User: What surface does this minibinder cover on its target, an oak (+)-neomenthol dehydrogenase-like protein?

Target: MAEATKKYAVVTGANKGTGFEICRKLASNGIVVVLTARDEKKGLEAVEKLREFGLSDHVVFHQLDVADPASIASFADFIKTKYGMLDILVLLKCFWWFN

Starting binder: QNSLELLLKAFWDLRKEKDKGTATVTVYNFNTDKEITGTISSFKEFVDFLKENDIFSEDSIFIFRLRFKP

A model of the two together, with the target as the first chain:
């Protein structure tokens, strides 16, 4: 029987809206999701909402400001240390264009 | 634009050592429901693939997946 390989995803700007819903759907399909947001408080609140869907075992928060090289480096170190790899990256590019 | 490339570089570099080499990249455009697929073997090829397909010029939500061929 083929070994089930765990998948890891990161979603930018994911504390609300479409990013949040993408996190919920990925997690409900057994993908481990790193929900990211610039605002730590809002990001942690979003993860708590996902707990209400029974998904807390598949979702973690990490702060990420996609416009900040130091934030990107810190995020990359976190993923490398905790998971060692990343399969899926979800970018809300409109966030990048407006900043 | 530099920040986007830095994030993509981090994503590319997060591959396991055994998976280094040629990869299949899939880019799904959430707003148009369209998907493109390319074979790339370096970060430069990854960026070139995205430029050739106007990913940097479109305001959308993109889902990037990297899959490694044995």
């Amino acid at each position: 029987m083929a070994e089930a390989t765990k998948k890891y995803a990161v979603v930018t700007g994911a504390n609300k809206g479409t990013g949040f819903e993408i996190c919920r759907k990925l997690a409900s399909n057994g993908i481990v999701v790193v929900l990211t947001a610039r605002d730590e408080k809002k990001g942690l609140e979003a993860v708590e909402k996902l707990r209400e869907f029974g998904l807390s075992d598949h979702v973690v928060f990490h702060q990420l400001d996609v416009a900040d090289p130091a934030s990107i480096a810190s995020f990359a170190d976190f993923i490398k240390t905790k998971y060692g790899m990343l399969d899926i990256l979800v970018l809300l590019k409109c966030f990048w264009w407006f900043n | 634009q530099n920040s986007l490339e830095l994030l993509l570089k981090a994503f590319w570099d997060l591959r396991k050592e055994k998976d280094k080499g040629t990869a299949t990249v899939t880019v799904y455009n959430f707003n148009t429901d369209k998907e493109i697929t390319g074979t790339i073997s370096s970060f430069k090829e990854f960026v070139d693939f995205l430029k050739e397909n106007d990913i940097f010029s479109e305001d959308s939500i993109f889902i990037f997946r990297l899959r490694f061929k044995p």

Advisor: Its first helix lies against the target's Pro69–Lys80 helix and the following loop, while its third strand pairs with the target strand around Leu89 and Leu91. All structures and outcomes here are computed, not measured. Mutated residues are always the binder's, and their contact partners the target's. The reference is the best design so far.

User: Leu14 packs against Ile79, Lys80, Met85 and Leu86, Ile55 has no steady partner, Phe56 grazes Trp97, and Ile63 touches Val90. With L14E/I55E/F56E/I63M, would predicted binding be poorer?

Advisor: Yes, far poorer, with no reliable pose. A charge in Leu14's largely hydrophobic site may be responsible, though no mutation is isolated.

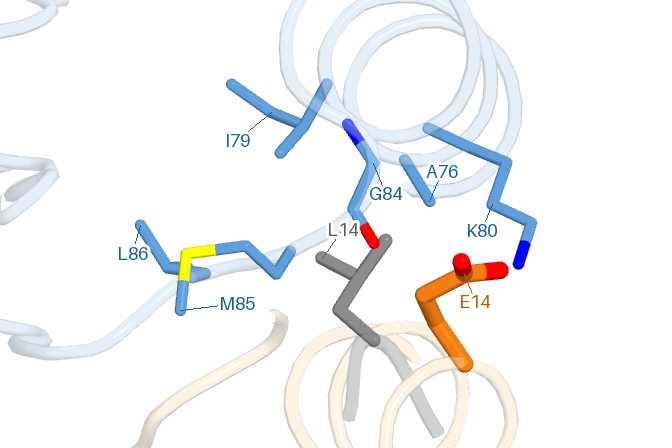
L14E laid onto the reference pose near target Ile79, Met85 and Leu86, with the old side chain gray, the new orange and target residues blue. These views use one predicted model apiece and draw its polar contacts as dashes; the text goes by what most predictions agree on, which may be fewer bonds.

User: Leu7 sits against Ile72 and Phe75, and Leu66 pairs its backbone with Asp87. What does L7E/L66D do to the modelled complex's strength?

Advisor: It weakens it greatly, leaving no dependable pose. One carboxylate would face hydrophobic residues and the other an acid, so either could hurt.

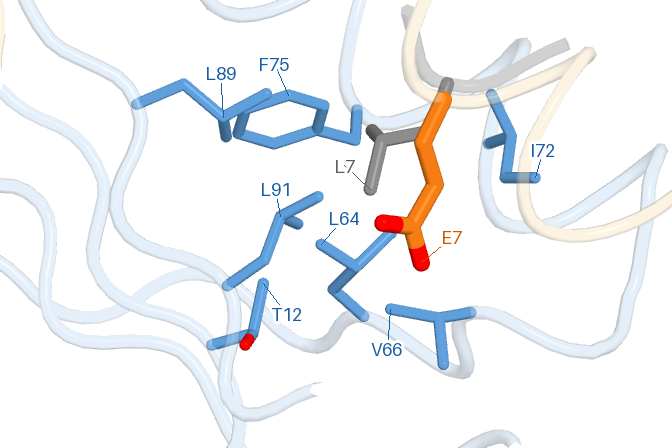
L7E laid onto the reference pose near target Ile72 and Phe75.

User: What is the net predicted effect of L7F, at that same Ile72 and Phe75 contact?

Advisor: A loss in binding. Phe7 also reaches Thr12, Leu64, Val66, Leu89 and Leu91, but binder Leu14 loses Met85. The ring may be too bulky for the helix to settle.

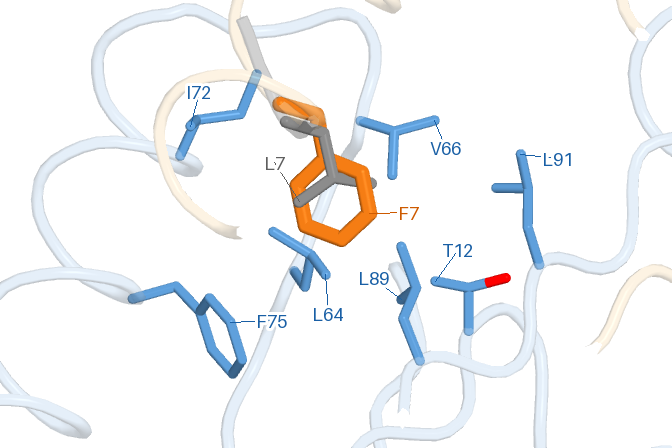
L7F among target Val66, Ile72, Phe75 and Leu91.

User: Leu14 lies by Ile79 and Met85, while Gln1 grazes Trp96, Phe56 grazes Trp97, and Glu58 grazes Lys93 and Trp97. Would Q1E/L14W/F56Y/E58D make a poorer predicted binder?

Advisor: Yes, much poorer, and its placement is uncertain. Tryptophan may overfill Leu14's site, but the other mutations could contribute.

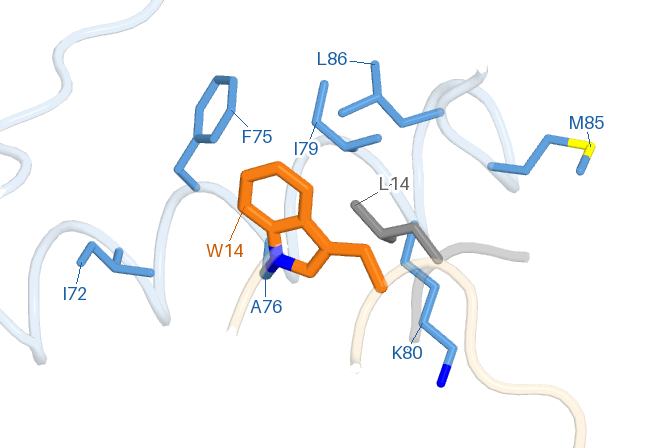
L14W near target Ile79, Lys80 and Met85.

User: What does L66E alone, at the backbone pairing with Asp87, do to predicted binding?

Advisor: It weakens it sharply, and no convincing pose emerges. Glutamate could make the same backbone bond, so repulsion from Asp87 is a plausible cause, as with L66D.

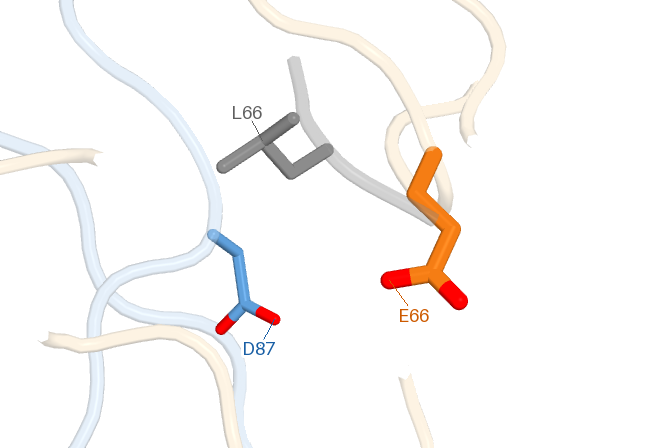
L66E beside target Asp87.

User: Leu6 rests on Pro69, and Ala10 brushes Ile72 and Ala76. What is the net computed effect of L6F/A10I?

Advisor: Binding declines. Phe6 adds Ile72, Ile10 packs on Ala76, and binder Leu4 gains Leu91. These contacts don't explain the loss.

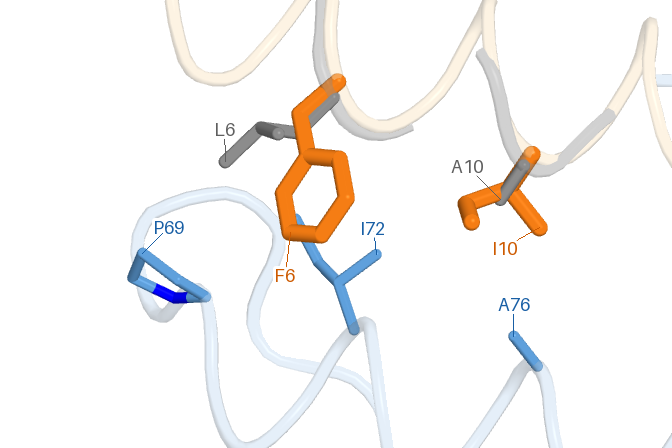
L6F/A10I near target Pro69, Ile72 and Ala76.

User: Leu4 touches Trp96, Glu58 grazes Lys93 and Trp97, Phe64 packs on Leu89 and Leu91, and Arg65 on Ile88. Suppose L4K/E58S/F64L/R65F were present: would predicted binding suffer?

Advisor: Yes. Lys4 moves to Phe95, Ser58 brushes Trp96, and Phe65 keeps Ile88. Leu64 retains its backbone bond to Leu89 but packs only on Leu91. Binder Leu14 gains a backbone bond to Leu86, while binder Ser60 loses one to Lys93. Thinner packing at 64 may contribute.

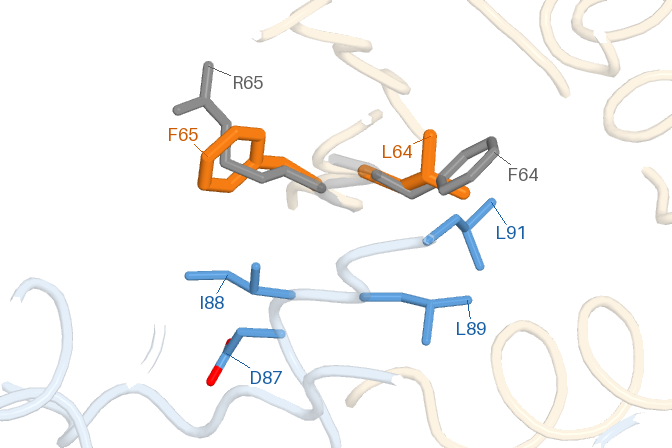
F64L/R65F near target Ile88, Leu89 and Leu91.

User: Ile63 touches Val90. What does I63M alone do to the modelled complex?

Advisor: It strengthens it, so this becomes the reference. Met63 spans Ile88 and Val90, probably helped by its longer, flexible side chain. Binder Asp59 gains a salt bridge with Lys93, and binder Phe30 loses Thr18. The first mutant's other changes apparently masked this benefit.

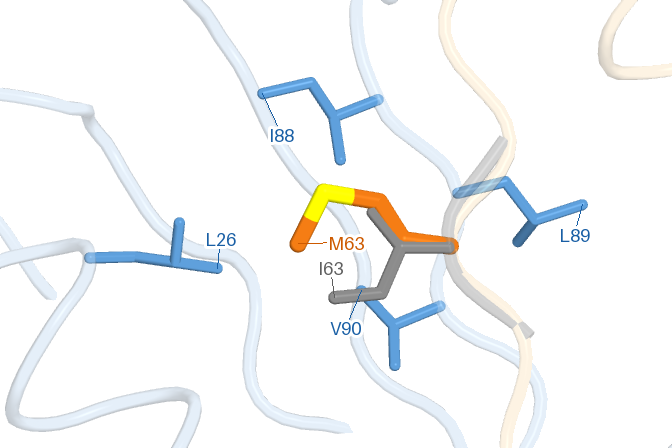
I63M beside target Ile88 and Val90.

User: Phe11 covers Leu86 through Leu89, and Phe62 pairs its backbone with Leu91. What is the net predicted effect of F11L/F62Y?

Advisor: A large loss. Leu11 keeps only Leu89, and Tyr62 loses the backbone bond. Binder Leu7 gains Leu64, but binder Leu14 loses Leu86 and the Lys93 salt bridge disappears. Both reduced packing and looser strand pairing could matter.

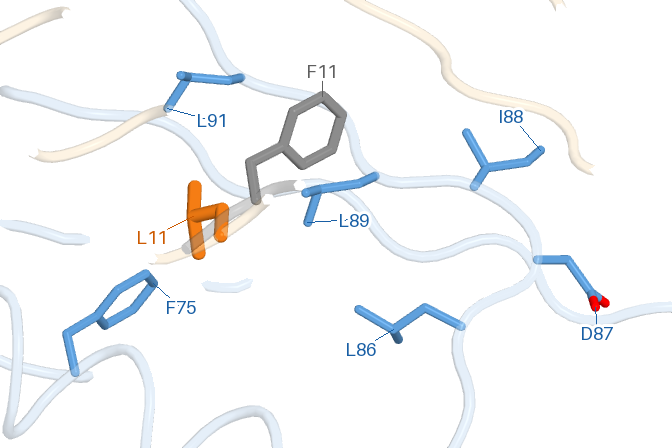
F11L near target Leu86, Ile88 and Leu89.

User: Ser3 hydrogen-bonds to Ala67's backbone, and Lys16 lies on Met85. Would S3T/K16R give a poorer predicted binder?

Advisor: No, a better one, and both mutations carry forward. Thr3 bonds to Val66's backbone and packs on Ala67, Pro69 and Ile72. Arg16 keeps Met85, bonds to Lys6's backbone and forms a salt bridge with Asp87. Threonine's methyl or arginine's broader hydrogen bonding could account for the gain.

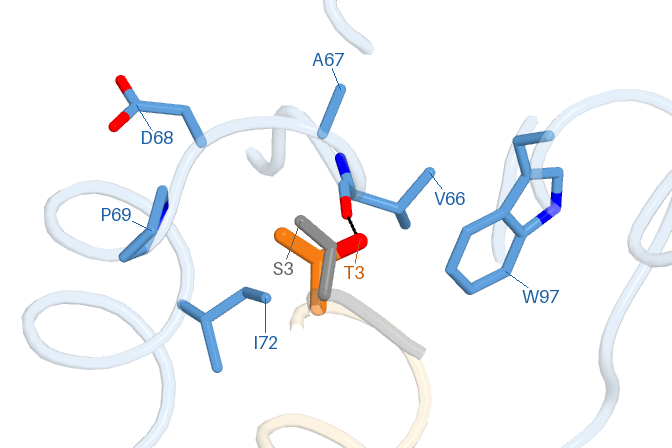
S3T near target Val66, Ala67, Pro69 and Ile72.

User: Leu4 now touches Trp97, and Phe11 still covers Leu86 through Leu89. What does L4G/F11M do to predicted binding?

Advisor: It weakens it greatly. Gly4 makes almost no contact, and Met11 loses Asp87. Binder Arg16 loses its bonds to Lys6 and Asp87, binder Leu14 its backbone bond to Leu86, and binder Arg65 nears the like-charged Lys7. Glycine may loosen the helix, and methionine may substitute poorly for the ring.

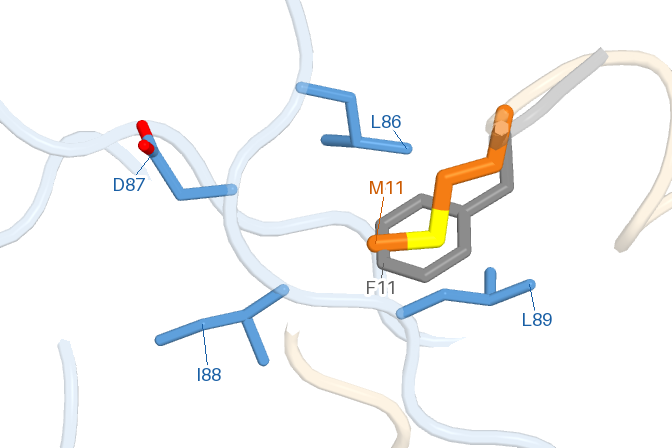
F11M beside target Leu86 through Leu89.

User: Leu4 touches Trp97, Lys18 has no steady partner, Ile61 packs on Thr18 and Leu92, and Arg65 on Ile88. What is the net computed effect of L4M/K18P/I61T/R65E?

Advisor: A gain in binding, making this the reference. Met4 packs on Leu91, Cys94 and Phe98, Pro18 has no steady partner, and Thr61 keeps only Leu92. Glu65 retains Ile88 and forms a salt bridge with Lys7, while binder Leu7 gains Val66. The charge pairing and Met4's packing are plausible contributors, neither isolated.

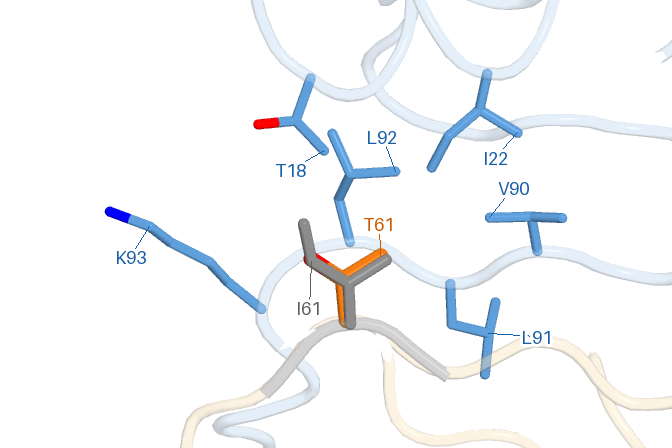
I61T near target Thr18 and Leu92.

User: Arg15 brushes Met85 and Leu86, and Phe64 packs on Leu89 and Leu91. Would R15L/F64T make predicted binding poorer?

Advisor: Yes, far poorer. Leu15 remains peripheral, and Thr64 keeps only its backbone bond to Leu89. Binder Phe62 gains packing on Leu91, but binder Leu7 loses Phe75 and binder Leu66 its bond to Asp87. As with leucine at 64, a smaller side chain probably leaves this patch underfilled.

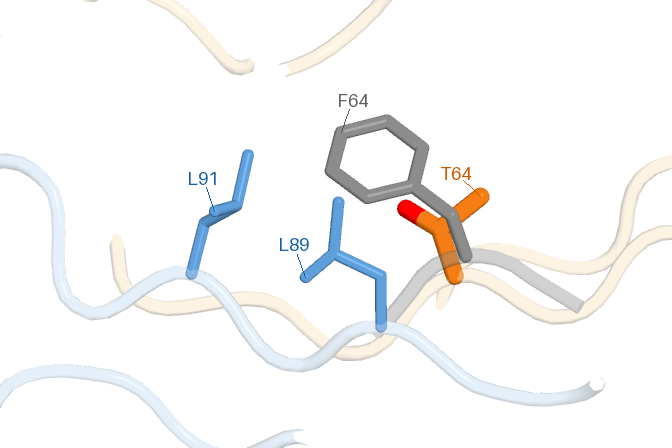
F64T beside target Leu89 and Leu91.

User: Pro18, Glu45 and Lys51 have no steady partners, while Glu65 meets Lys7 and Ile88. What does P18K/E45D/K51D/E65R do to the modelled complex?

Advisor: It weakens it. Lys18 bonds to Gly84's backbone, and both aspartates stay clear of the target. Arg65 keeps Ile88 without the salt bridge, and binder Leu7 loses Val66 and Phe75. This fits a preference for an acid near Lys7, without proving it.

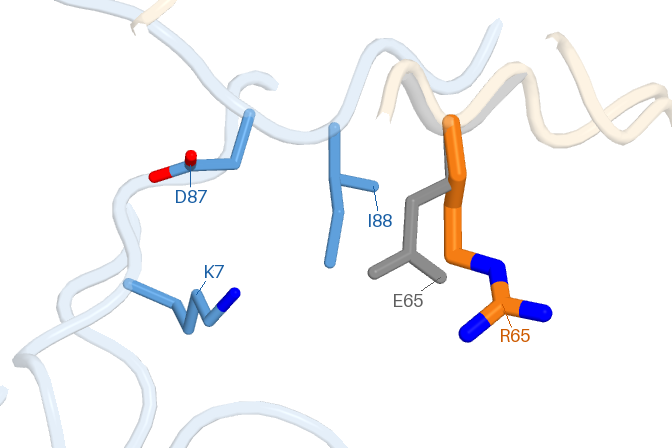
E65R near target Lys7 and Ile88.

User: Thr3 bonds to Val66, Phe11 covers Leu86 through Leu89, Thr61 touches Leu92, and Met63 spans Ile88 and Val90. What is the net predicted effect of T3I/F11W/T61Y/M63W?

Advisor: A loss in binding. Tyr61 bonds to the Gly13 and Gly19 backbones and Trp63 adds Leu26, but Ile3 loses the hydrogen bond and Trp11 keeps only Leu86 and Leu89. Binder Leu7 loses Phe75 and Leu91, and binder Leu66 its Asp87 bond. The added bulk may displace established contacts.

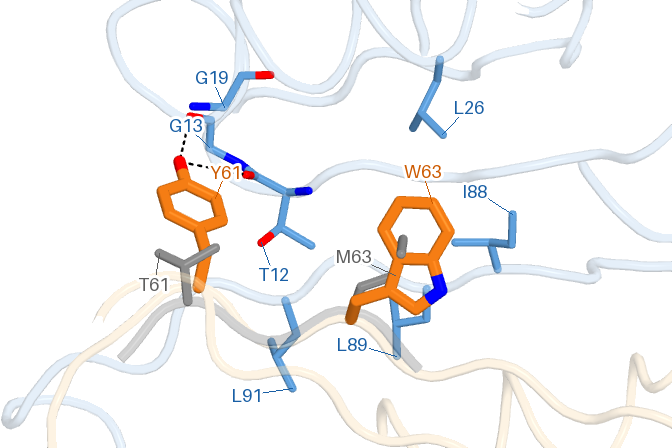
T61Y/M63W near target Gly13, Gly19, Leu26 and Ile88.

User: Arg15 brushes Met85 and Leu86, and Phe56 now packs on Phe98. Would R15M/F56Y be a poorer predicted binder?

Advisor: Yes. Met15 stays peripheral, Tyr56 trades Phe98 for a hydrogen bond from its backbone to Lys93, and binder Leu14 gains packing on Leu86. Losing the aromatic contact may outweigh those additions.

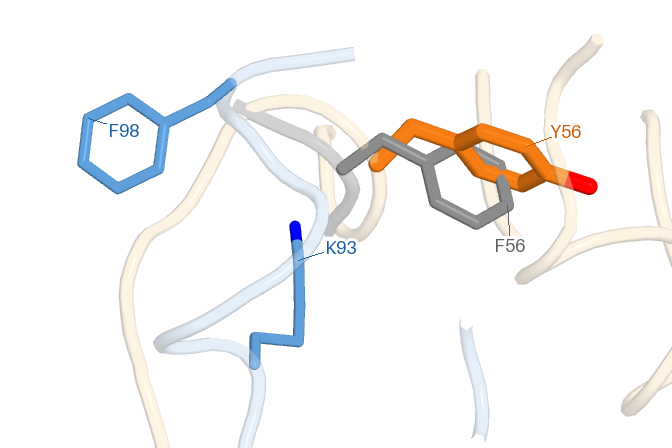
F56Y near target Lys93 and Phe98.

User: Trp12, Asp33 and Lys51 lack steady partners, and Met63 spans Ile88 and Val90. What does W12K/D33G/K51D/M63E do to predicted binding?

Advisor: It weakens it severely, leaving no trustworthy pose. Glutamate suits that hydrophobic patch poorly, though the other mutations might disturb the binder's fold.

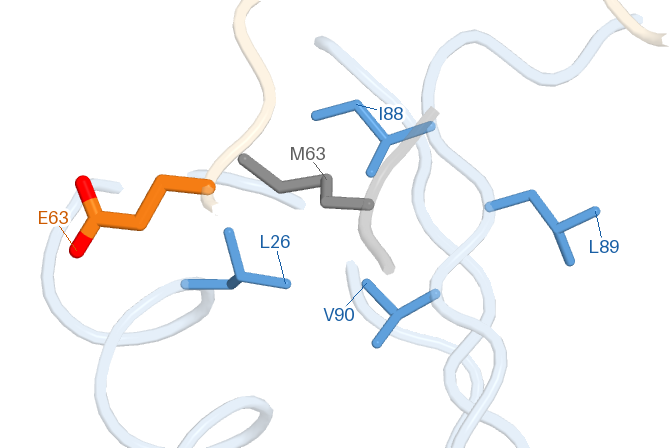
M63E laid onto the reference pose near target Ile88 and Val90.

User: Which design is best overall, and what does this target want?

Advisor: The best carries S3T/L4M/K16R/K18P/I61T/I63M/R65E, with a confidently modelled interface and far better predicted binding than the start.

Final binder: QNTMELLLKAFWDLRREPDKGTATVTVYNFNTDKEITGTISSFKEFVDFLKENDIFSEDSTFMFELRFKP

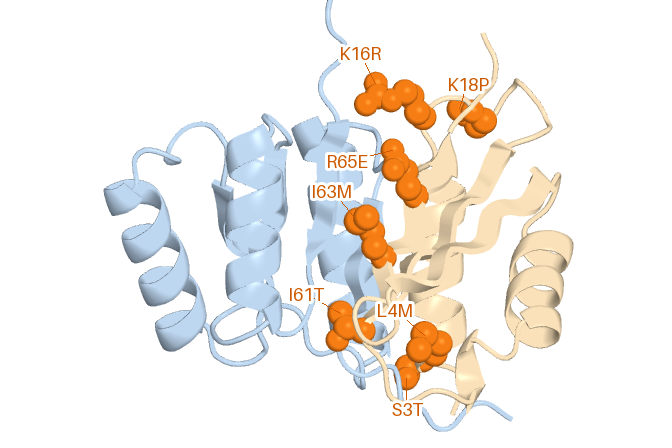
The final complex, with the target pale blue, the binder pale orange and side chains that differ from the start as orange spheres.

The predictions favor hydrophobic side chains of the right size: binder Leu7 against Ile72 and Phe75, Leu14 against Ile79 and Met85, Phe11 over Leu86 through Leu89, and Phe64 on Leu89 and Leu91. Binder positions 62, 64 and 66 supply backbone pairing, and Met63 across Ile88 and Val90 is the only gain shown in isolation.

Around that core, the favored binder has Thr3 bonding to Val66, Met4 packing by Phe98, Arg16 opposite Asp87 and Glu65 opposite Lys7, though each arrives with other mutations.

The predictions argue most directly against glutamate at binder position 66 and phenylalanine at 7. Combined mutants also caution against acids at 7, 14 or 63, tryptophan at 14, and giving up phenylalanine at 11 or 64. Extra contacts alone do not ensure better predicted binding.